Engineer: The target is the Secretion system C-terminal sorting domain-containing protein from Ignavibacteria.

Target sequence: MTFPEDPLVDVKDDISSEYDYFLFQNYPNPFNPITTIKYSIKHSGFVSLKVFDILGREIASLVSDVQPEGNHSYIFDGQNLTSGVYFISLTVEGIVISSKMIVAK

Starting binder: MLEEAREIYAKFLRVKSKKDFEEVREEFADFILEFLNKAPPGFFEIWQKAREERIAEREAKGIPETDEREEFIEFLRAFLKLLEKLEQ

Computed backbone of the complex, before any changes:
């Protein structure tokens, strides 16, 4: 048995991140009163996850701190919200991604 | 963008029933969502600035809380002014 190695062909890893900055549609939607908000971030950094009404009033600040890269999940309780349309906004690395969620009491 | 916002504003002015109002409100929500996602954070800031200008105007005039339809009309008036300054 020889030692010579097949030269280990350097498999160039795809340098793209396994994660992107993305805000998933909350589930369930519509919901009453509990929904799960999932998001991913490409690099560790400060995350702001907030809920607004459609006229721009901040209803809640769900996440406001440094988060590691990867997938994240937040269980949101809309018990005190009236039925209607709200926006979820994810802010990270200067990127703002928004989605629509529907409270149906 | 500006023309769509003007159309929605005109629709709020013409609302005649609760059902009509709810339909225009949904159209507005979809428009705002598209607006927020179409461009970088600057559009989010315009949304917030329109809200702030509506609130400041009411505080300066001492006007109490109005009905929901009037809130959307007042918001859109401020919002259109901001958009018009951006688009020449």
């Amino acid at each position: 048995m020889t030692f010579p190695e097949d030269p280990l062909v350097d498999v160039k890893d795809d340098i793209s991140s396994e994660y992107d900055y993305f805000l998933f549609q909350n589930y369930p939607n519509p919901f009453n009163p509990i929904t799960t908000i999932k998001y991913s971030i490409k690099h560790s950094g400060f995350v702001s996850l907030k809920v607004f009404d459609i006229l721009g009033r901040e209803i809640a600040s769900l996440v406001s701190d440094v988060q590691p890269e990867g997938n994240h999940s937040y269980i949101f309780d809309g018990q005190n919200l009236t039925s209607g349309v709200y926006f979820i906004s994810l802010t990270v690395e200067g990127i703002v991604i928004s989605s629509k969620m529907i409270v149906a009491k | 963008m500006l023309e769509e916002a003007r159309e929605i504003y005109a629709k709020f002015l013409r609302v005649k029933s609760k059902k009509d109002f709810e339909e225009v409100r949904e159209e507005f929500a979809d428009f705002i969502l598209e607006f927020l996602n179409k461009a970088p954070p600057g559009f989010f800031e315009i949304w917030q600035k329109a809200r702030e200008e509506r609130i400041a105007e009411r505080e300066a005039k001492g006007i109490p809380e109005t009905d929901e339809r009037e809130e959307f009309i007042e918001f859109l008036r401020a919002f259109l002014k901001l958009l018009e300054k951006l688009e020449q």

Analyst: All structures and binding outcomes here are predicted, not measured.

Engineer: If the binder takes W to F at position 47 and E to K at position 71, does binding suffer?

Analyst: No, predicted binding improves, and this becomes the current lead. On helix 3, F47 keeps the target's L55, G56 and F87 but gives up tryptophan's contacts with F52 and I54, including a backbone hydrogen bond. On helix 4, K71 rests against target L55, which glutamate only grazed. Either mutation could be responsible.

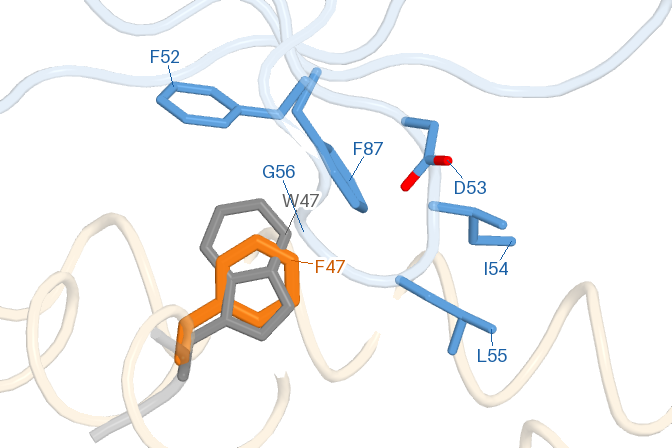
W to F at position 47 near target F52, I54, L55 and F87, with the old side chain gray, the new one orange and target residues blue. These views use one predicted model apiece and draw its polar contacts as dashes; some don't hold up in repeat predictions, and the text doesn't count them.

Engineer: Do L to M at position 33 and L to E at position 36 strengthen binding over the current lead?

Analyst: No, predicted binding weakens sharply. These helix 2 leucines lie on the target's strands, L33 against F87, S98 and S99, and L36 against S98. The variant has no reliable placement. Burying a charge may be costly, but the methionine could also contribute.

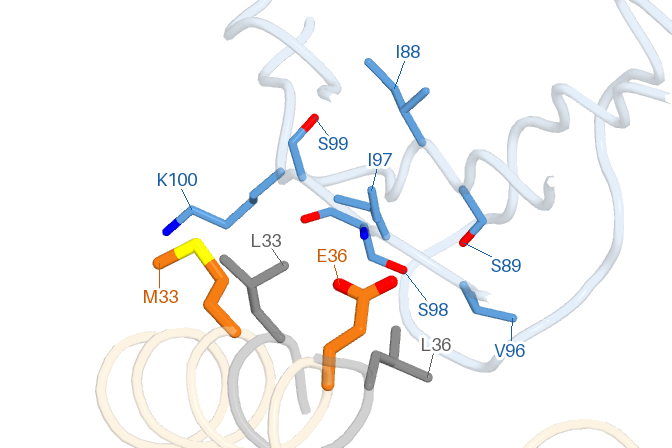
L to M at position 33 and L to E at position 36, overlaid on the earlier pose near target S98, S99 and K100.

Engineer: Is L to Q at position 33 neutral on its own?

Analyst: No, it is predicted to be very detrimental. Leucine covers target F87, S98 and S99, whereas glutamine leaves no dependable bound arrangement. A polar amide is probably a poor partner for that aromatic ring.

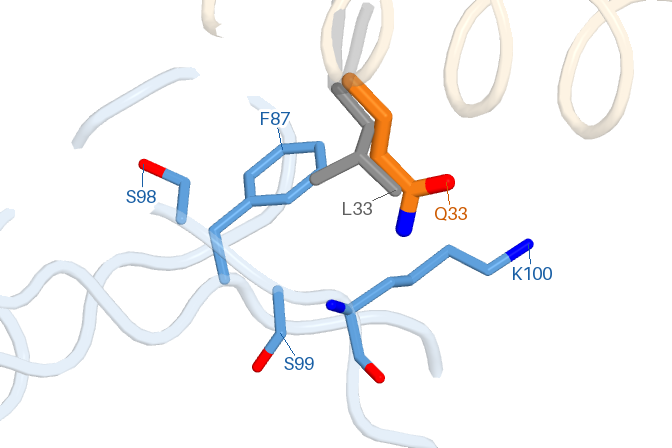
L to Q at position 33, overlaid on the earlier pose beside target F87, S98 and S99.

Engineer: Does binding get worse or better with F to A at position 75?

Analyst: Much worse, by prediction. This helix 4 ring presses on target L55, which alanine hardly reaches. Elsewhere, binder F28, F44 and F47 lose target L55, V96 and F87, respectively. That spread suggests F75 also braces the surrounding hydrophobic cluster.

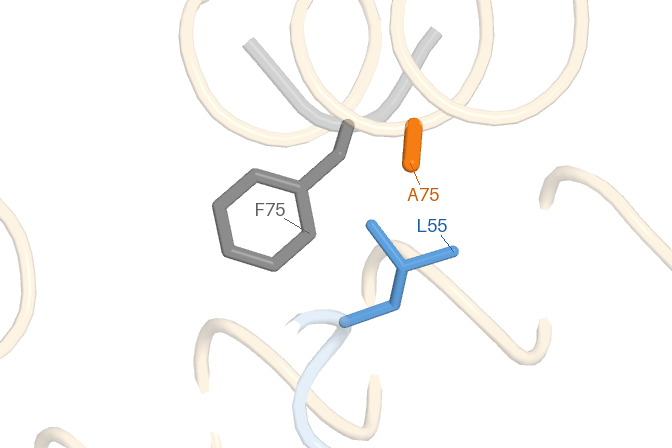
F to A at position 75, beside target L55.

Engineer: Would F to W at position 44 with R to Y at position 51 hurt binding?

Analyst: No, it is expected to hold steady, so the current lead stays. On helix 3, W44 keeps target F52 and V96, adds S89 and hydrogen-bonds to S98. Y51 adds target L55 to G56 and R57. However, binder L36 leaves target S98, and binder Q48 loses its hydrogen bond to target G56, perhaps cancelling the gains.

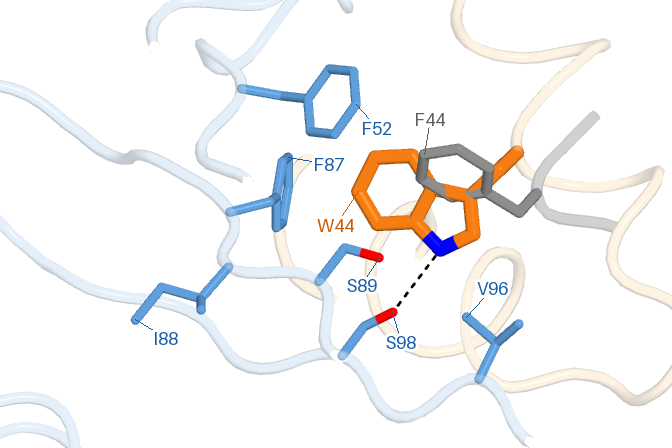
F to W at position 44, near target F52, S89, V96 and S98.

Engineer: Does combining F to L at position 28, D to S at position 67 and E to L at position 87 give stronger binding?

Analyst: No, computed binding falls steeply. F28 on helix 2 meets the target's loop residues I54 and L55, while leucine holds neither, and binder R25 also loses I54. Binder positions 67 and 87 have no lasting target contact before or after, making position 28 the likeliest cause, though it is not isolated.

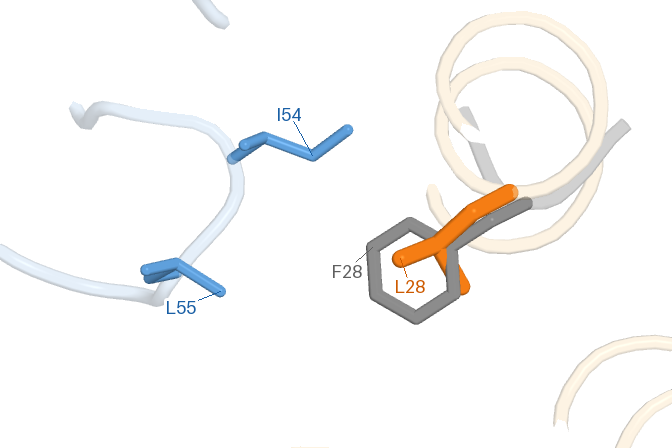
F to L at position 28, with target I54 and L55.

Engineer: Is R to H at position 51 a neutral change?

Analyst: No, it is predicted to be beneficial and joins the current lead. Histidine touches target G56 and R57, as arginine did. Binder F44 gains target S89 and F47 gains target F52 and I54, although the binder's A29 contact and Q48 hydrogen bond fade. A compact, mostly uncharged ring may sit more comfortably beside the target's positive R57.

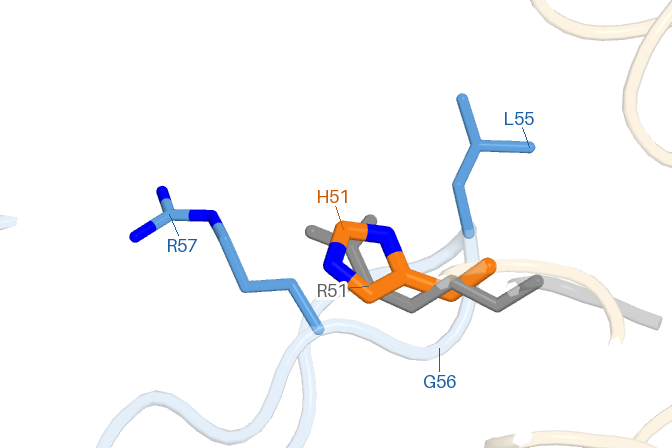
R to H at position 51, beside target L55, G56 and R57.

Engineer: Is binding better or worse with F to Y at position 43?

Analyst: Most likely neither, according to the prediction, so F43 stays. Neither ring at this helix 3 position engages the target consistently, which may be why the added hydroxyl matters little.

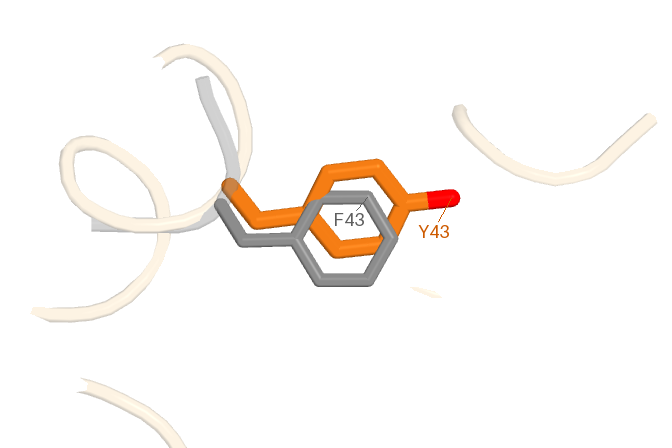
F to Y at position 43, with no target residue near enough to draw.

Engineer: With A to L at position 29 and I to Y at position 32, would binding suffer?

Analyst: Yes, modelled binding suffers badly. On helix 2, A29 skims target I54, V85, F87 and K100, while I32 sits on F87. The variant cannot be placed with confidence. Both replacements are larger and may crowd a close fit, but their effects cannot be separated.

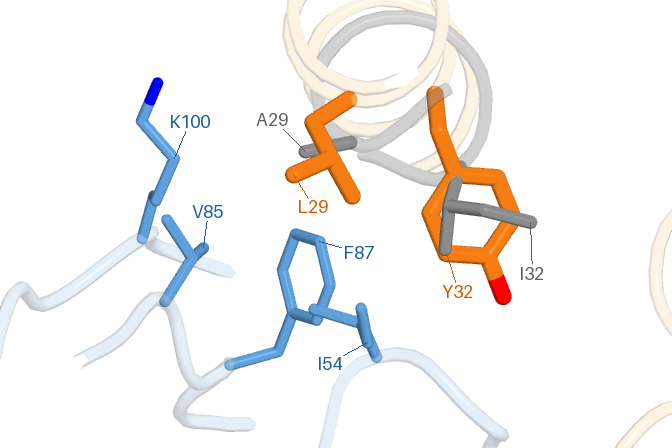
A to L at position 29 and I to Y at position 32, near target I54, V85, F87 and K100.

Engineer: Do R to H at position 54 and F to S at position 75 tighten binding?

Analyst: No, predicted binding is far weaker, with no trustworthy pose. Binder R54 on helix 3 only brushes target L55, whereas F75 lies against it. Small, polar serine probably leaves a gap as alanine did, although the histidine may add to the damage.

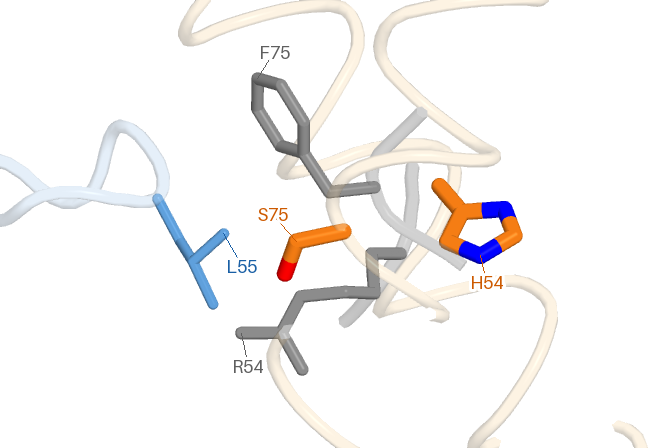
F to S at position 75 and R to H at position 54, overlaid on the earlier pose beside target L55.

Engineer: Are A to G at position 39, P to E at position 41 and F to L at position 44 neutral together?

Analyst: No, they improve predicted binding, and all three enter the current lead. The binder's loop positions 39 and 41 have no stable target contact either way. L44 keeps target F52 but drops S89 and V96, while binder F47 loses target F52 and K71 eases off target L55. The contacts do not explain this gain.

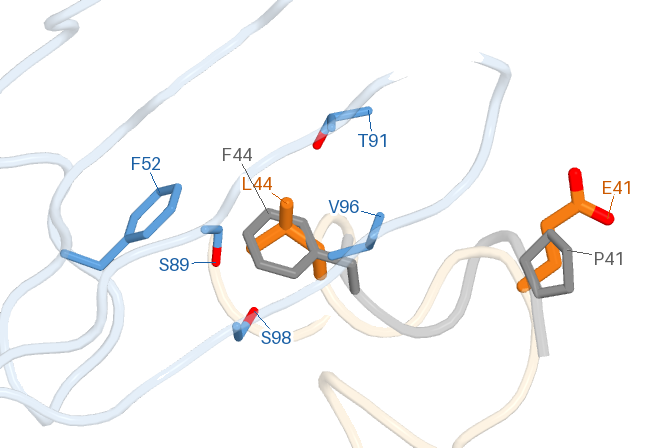
F to L at position 44 and P to E at position 41, near target F52, S89, T91 and V96.

Engineer: Which way does binding go with I to Q at position 32 and K to E at position 71?

Analyst: It is expected to get much worse. Q32 still meets target F87, E71 meets target L55, and binder E41 and F47 gain contacts, but F28 loses target L55. A polar amide against F87 may be unfavorable even while touching it, though the charge reversal at 71 could matter too.

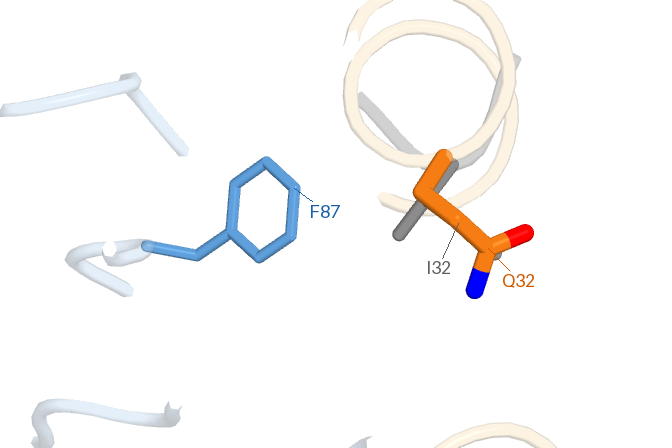
I to Q at position 32, beside target F87.

Engineer: Would binding suffer from N to L at position 37, H to W at position 51 and K to W at position 71?

Analyst: Yes, predicted binding drops heavily, and no convincing complex emerges. N37 on helix 2 hydrogen-bonds to the backbone of target S98, which a leucine side chain cannot do. The tryptophans may also crowd the target's loop, where H51 meets G56 and R57 and K71 grazes L55. No single cause is established.

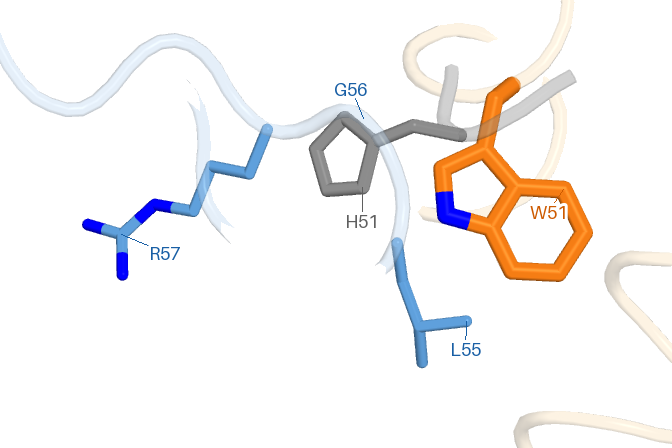
H to W at position 51, overlaid on the earlier pose by target L55, G56 and R57.

Engineer: Do F to I at position 28 and L to F at position 44 bring stronger binding?

Analyst: No, modelled binding weakens greatly. F44 regains target S89 and V96, but I28 lets go of target I54 and L55, and binder R25 loses I54. Since earlier leads carried F44, losing the ring at 28 looks like the larger problem.

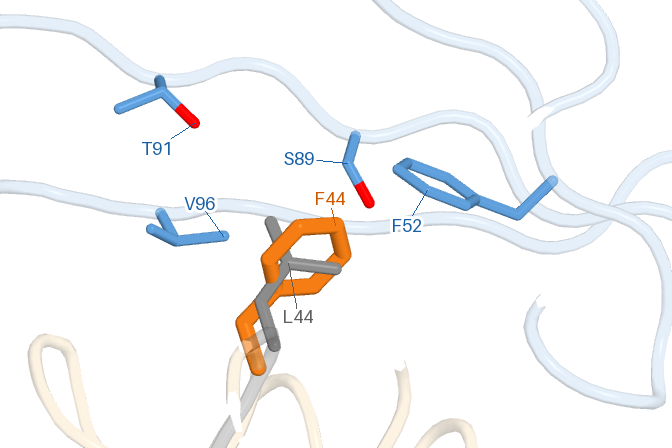
L to F at position 44, near target F52, S89 and V96.

Engineer: Is the combination of F to H at position 28, L to I at position 33 and F to R at position 72 neutral?

Analyst: No, it is computed to be highly detrimental, and the binder shifts on the target. H28 loses the target's I54 and L55, and I33 loses its F87, S98 and S99. On helix 4, F72 covered target I54 and L55, but arginine scarcely reaches L55. Disturbing both hydrophobic patches together probably explains the drop.

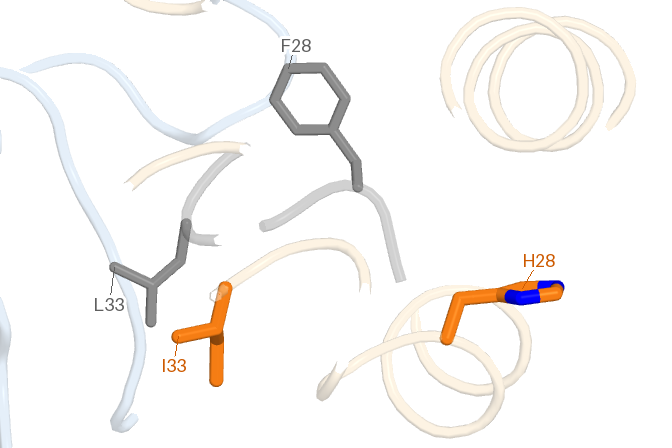
L to I at position 33 and F to H at position 28, with the old binder overlaid on the new pose and no target residue close enough to draw.

Engineer: Is binding worse or better with L to S at position 33, L to Y at position 36 and F to W at position 75?

Analyst: Far worse, the prediction says, and the placement becomes uncertain. Both leucines covered target F87 and S98, and F75 met target L55. Serine may underfill its site while the larger rings overfill theirs.

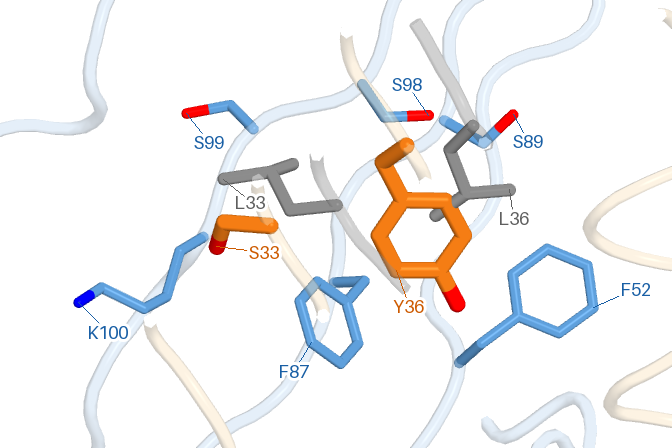
L to Y at position 36 and L to S at position 33, near target F52, F87, S98 and S99.

Engineer: Would F to Y at position 28 cost any binding?

Analyst: No, predicted binding holds about level, and the current lead keeps F28. Tyrosine preserves the contacts with target I54 and L55 and adds a hydrogen bond to the I54 backbone, while binder L44 gains target V96. The new bond may only repay the cost of taking the hydroxyl out of water.

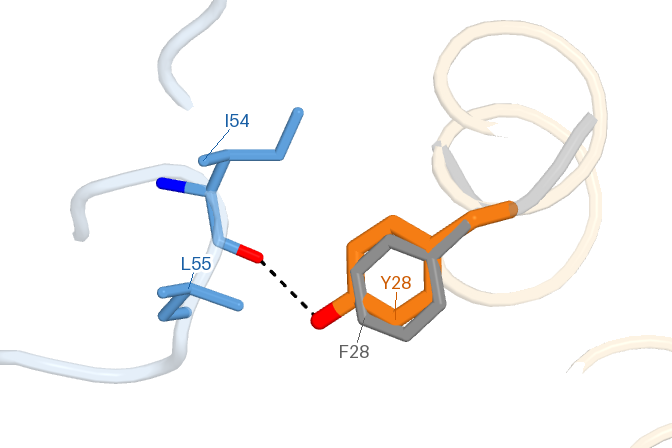
F to Y at position 28, beside target I54 and L55.

Engineer: Does F to I at position 28 alone strengthen binding?

Analyst: No, expected binding is much weaker. Isoleucine loses target I54 and L55, and binder R25 again loses I54. New contacts from binder L44, F47 and K71 do not compensate. Taken with the tyrosine, leucine and histidine variants, this suggests the site needs the reach and flat face of a six-membered aromatic ring.

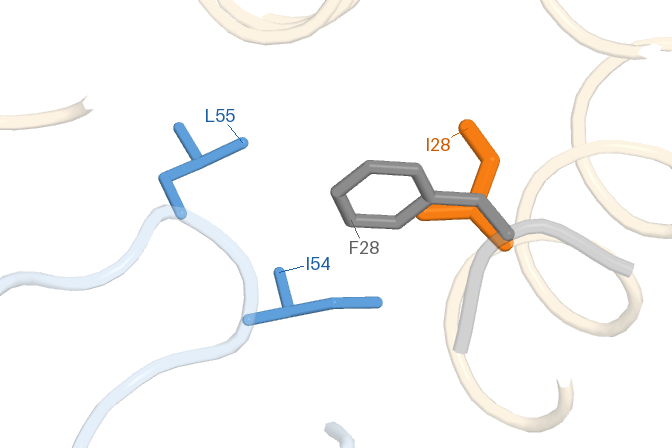
F to I at position 28, with target I54 and L55.

Engineer: Are L to W at position 44, F to K at position 47 and F to I at position 72 neutral for binding?

Analyst: No, they are predicted to be very harmful. W44 keeps target F52, but K47 retains only target G56, losing I54, L55 and F87. I72 loses target I54, and binder F28 loses L55. Thinner hydrophobic cover on the target's loop probably outweighs new contacts from binder A29 and H51.

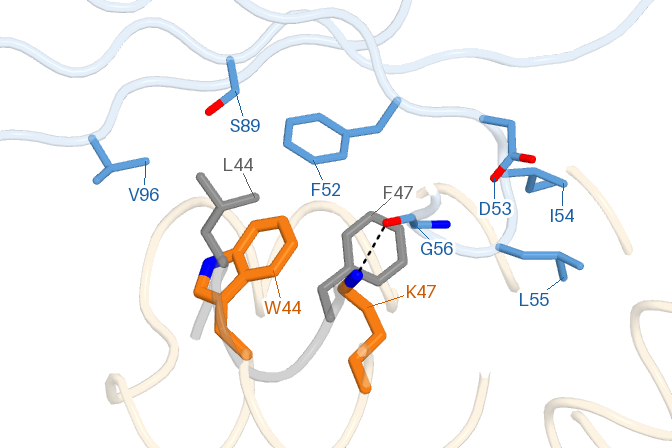
F to K at position 47 and L to W at position 44, near target F52, I54, L55 and G56.

Engineer: Which design is best overall?

Analyst: The current lead, which is predicted to bind far better than the start and has a confidently modelled interface. It carries G39, E41, L44, F47, H51 and K71.

Final sequence: MLEEAREIYAKFLRVKSKKDFEEVREEFADFILEFLNKGPEGFLEIFQKAHEERIAEREAKGIPETDEREKFIEFLRAFLKLLEKLEQ

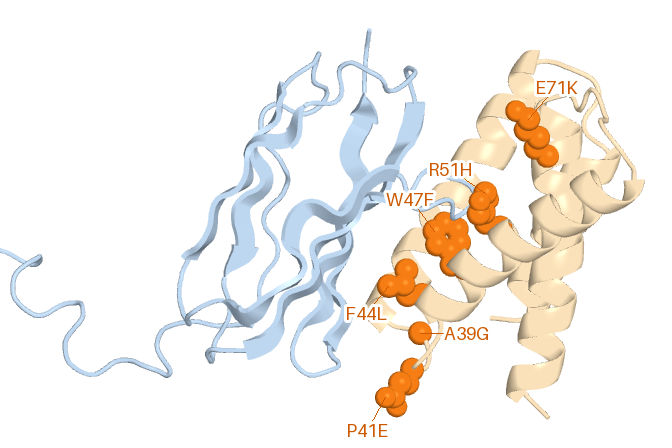
The final complex, with the target pale blue, the binder pale orange and side chains that differ from the start as orange spheres.

Engineer: What does this target want from a binder?

Analyst: The predictions favor hydrophobic cover over two neighboring patches. The target's I54 and L55 loop is enclosed by binder phenylalanines 28, 47, 72 and 75, with tyrosine tolerated at 28. The target's strand surface around F87 and S98 takes the aliphatic binder residues I32, L33 and L36.

Around these, binder L44 meets target F52, and histidine is favored over arginine at 51, beside target R57. Binder N37 hydrogen-bonds to the target's S98 backbone and binder D30 forms a salt bridge with target K100, though neither is tested alone.

The predictions argue against shrinking 28 or 75 and against a polar side chain at 33. Less certainly, because the mutations come in groups, they also disfavor polar or charged residues at 32, 36, 47 and 72, and extra bulk along the contact face of helix 2.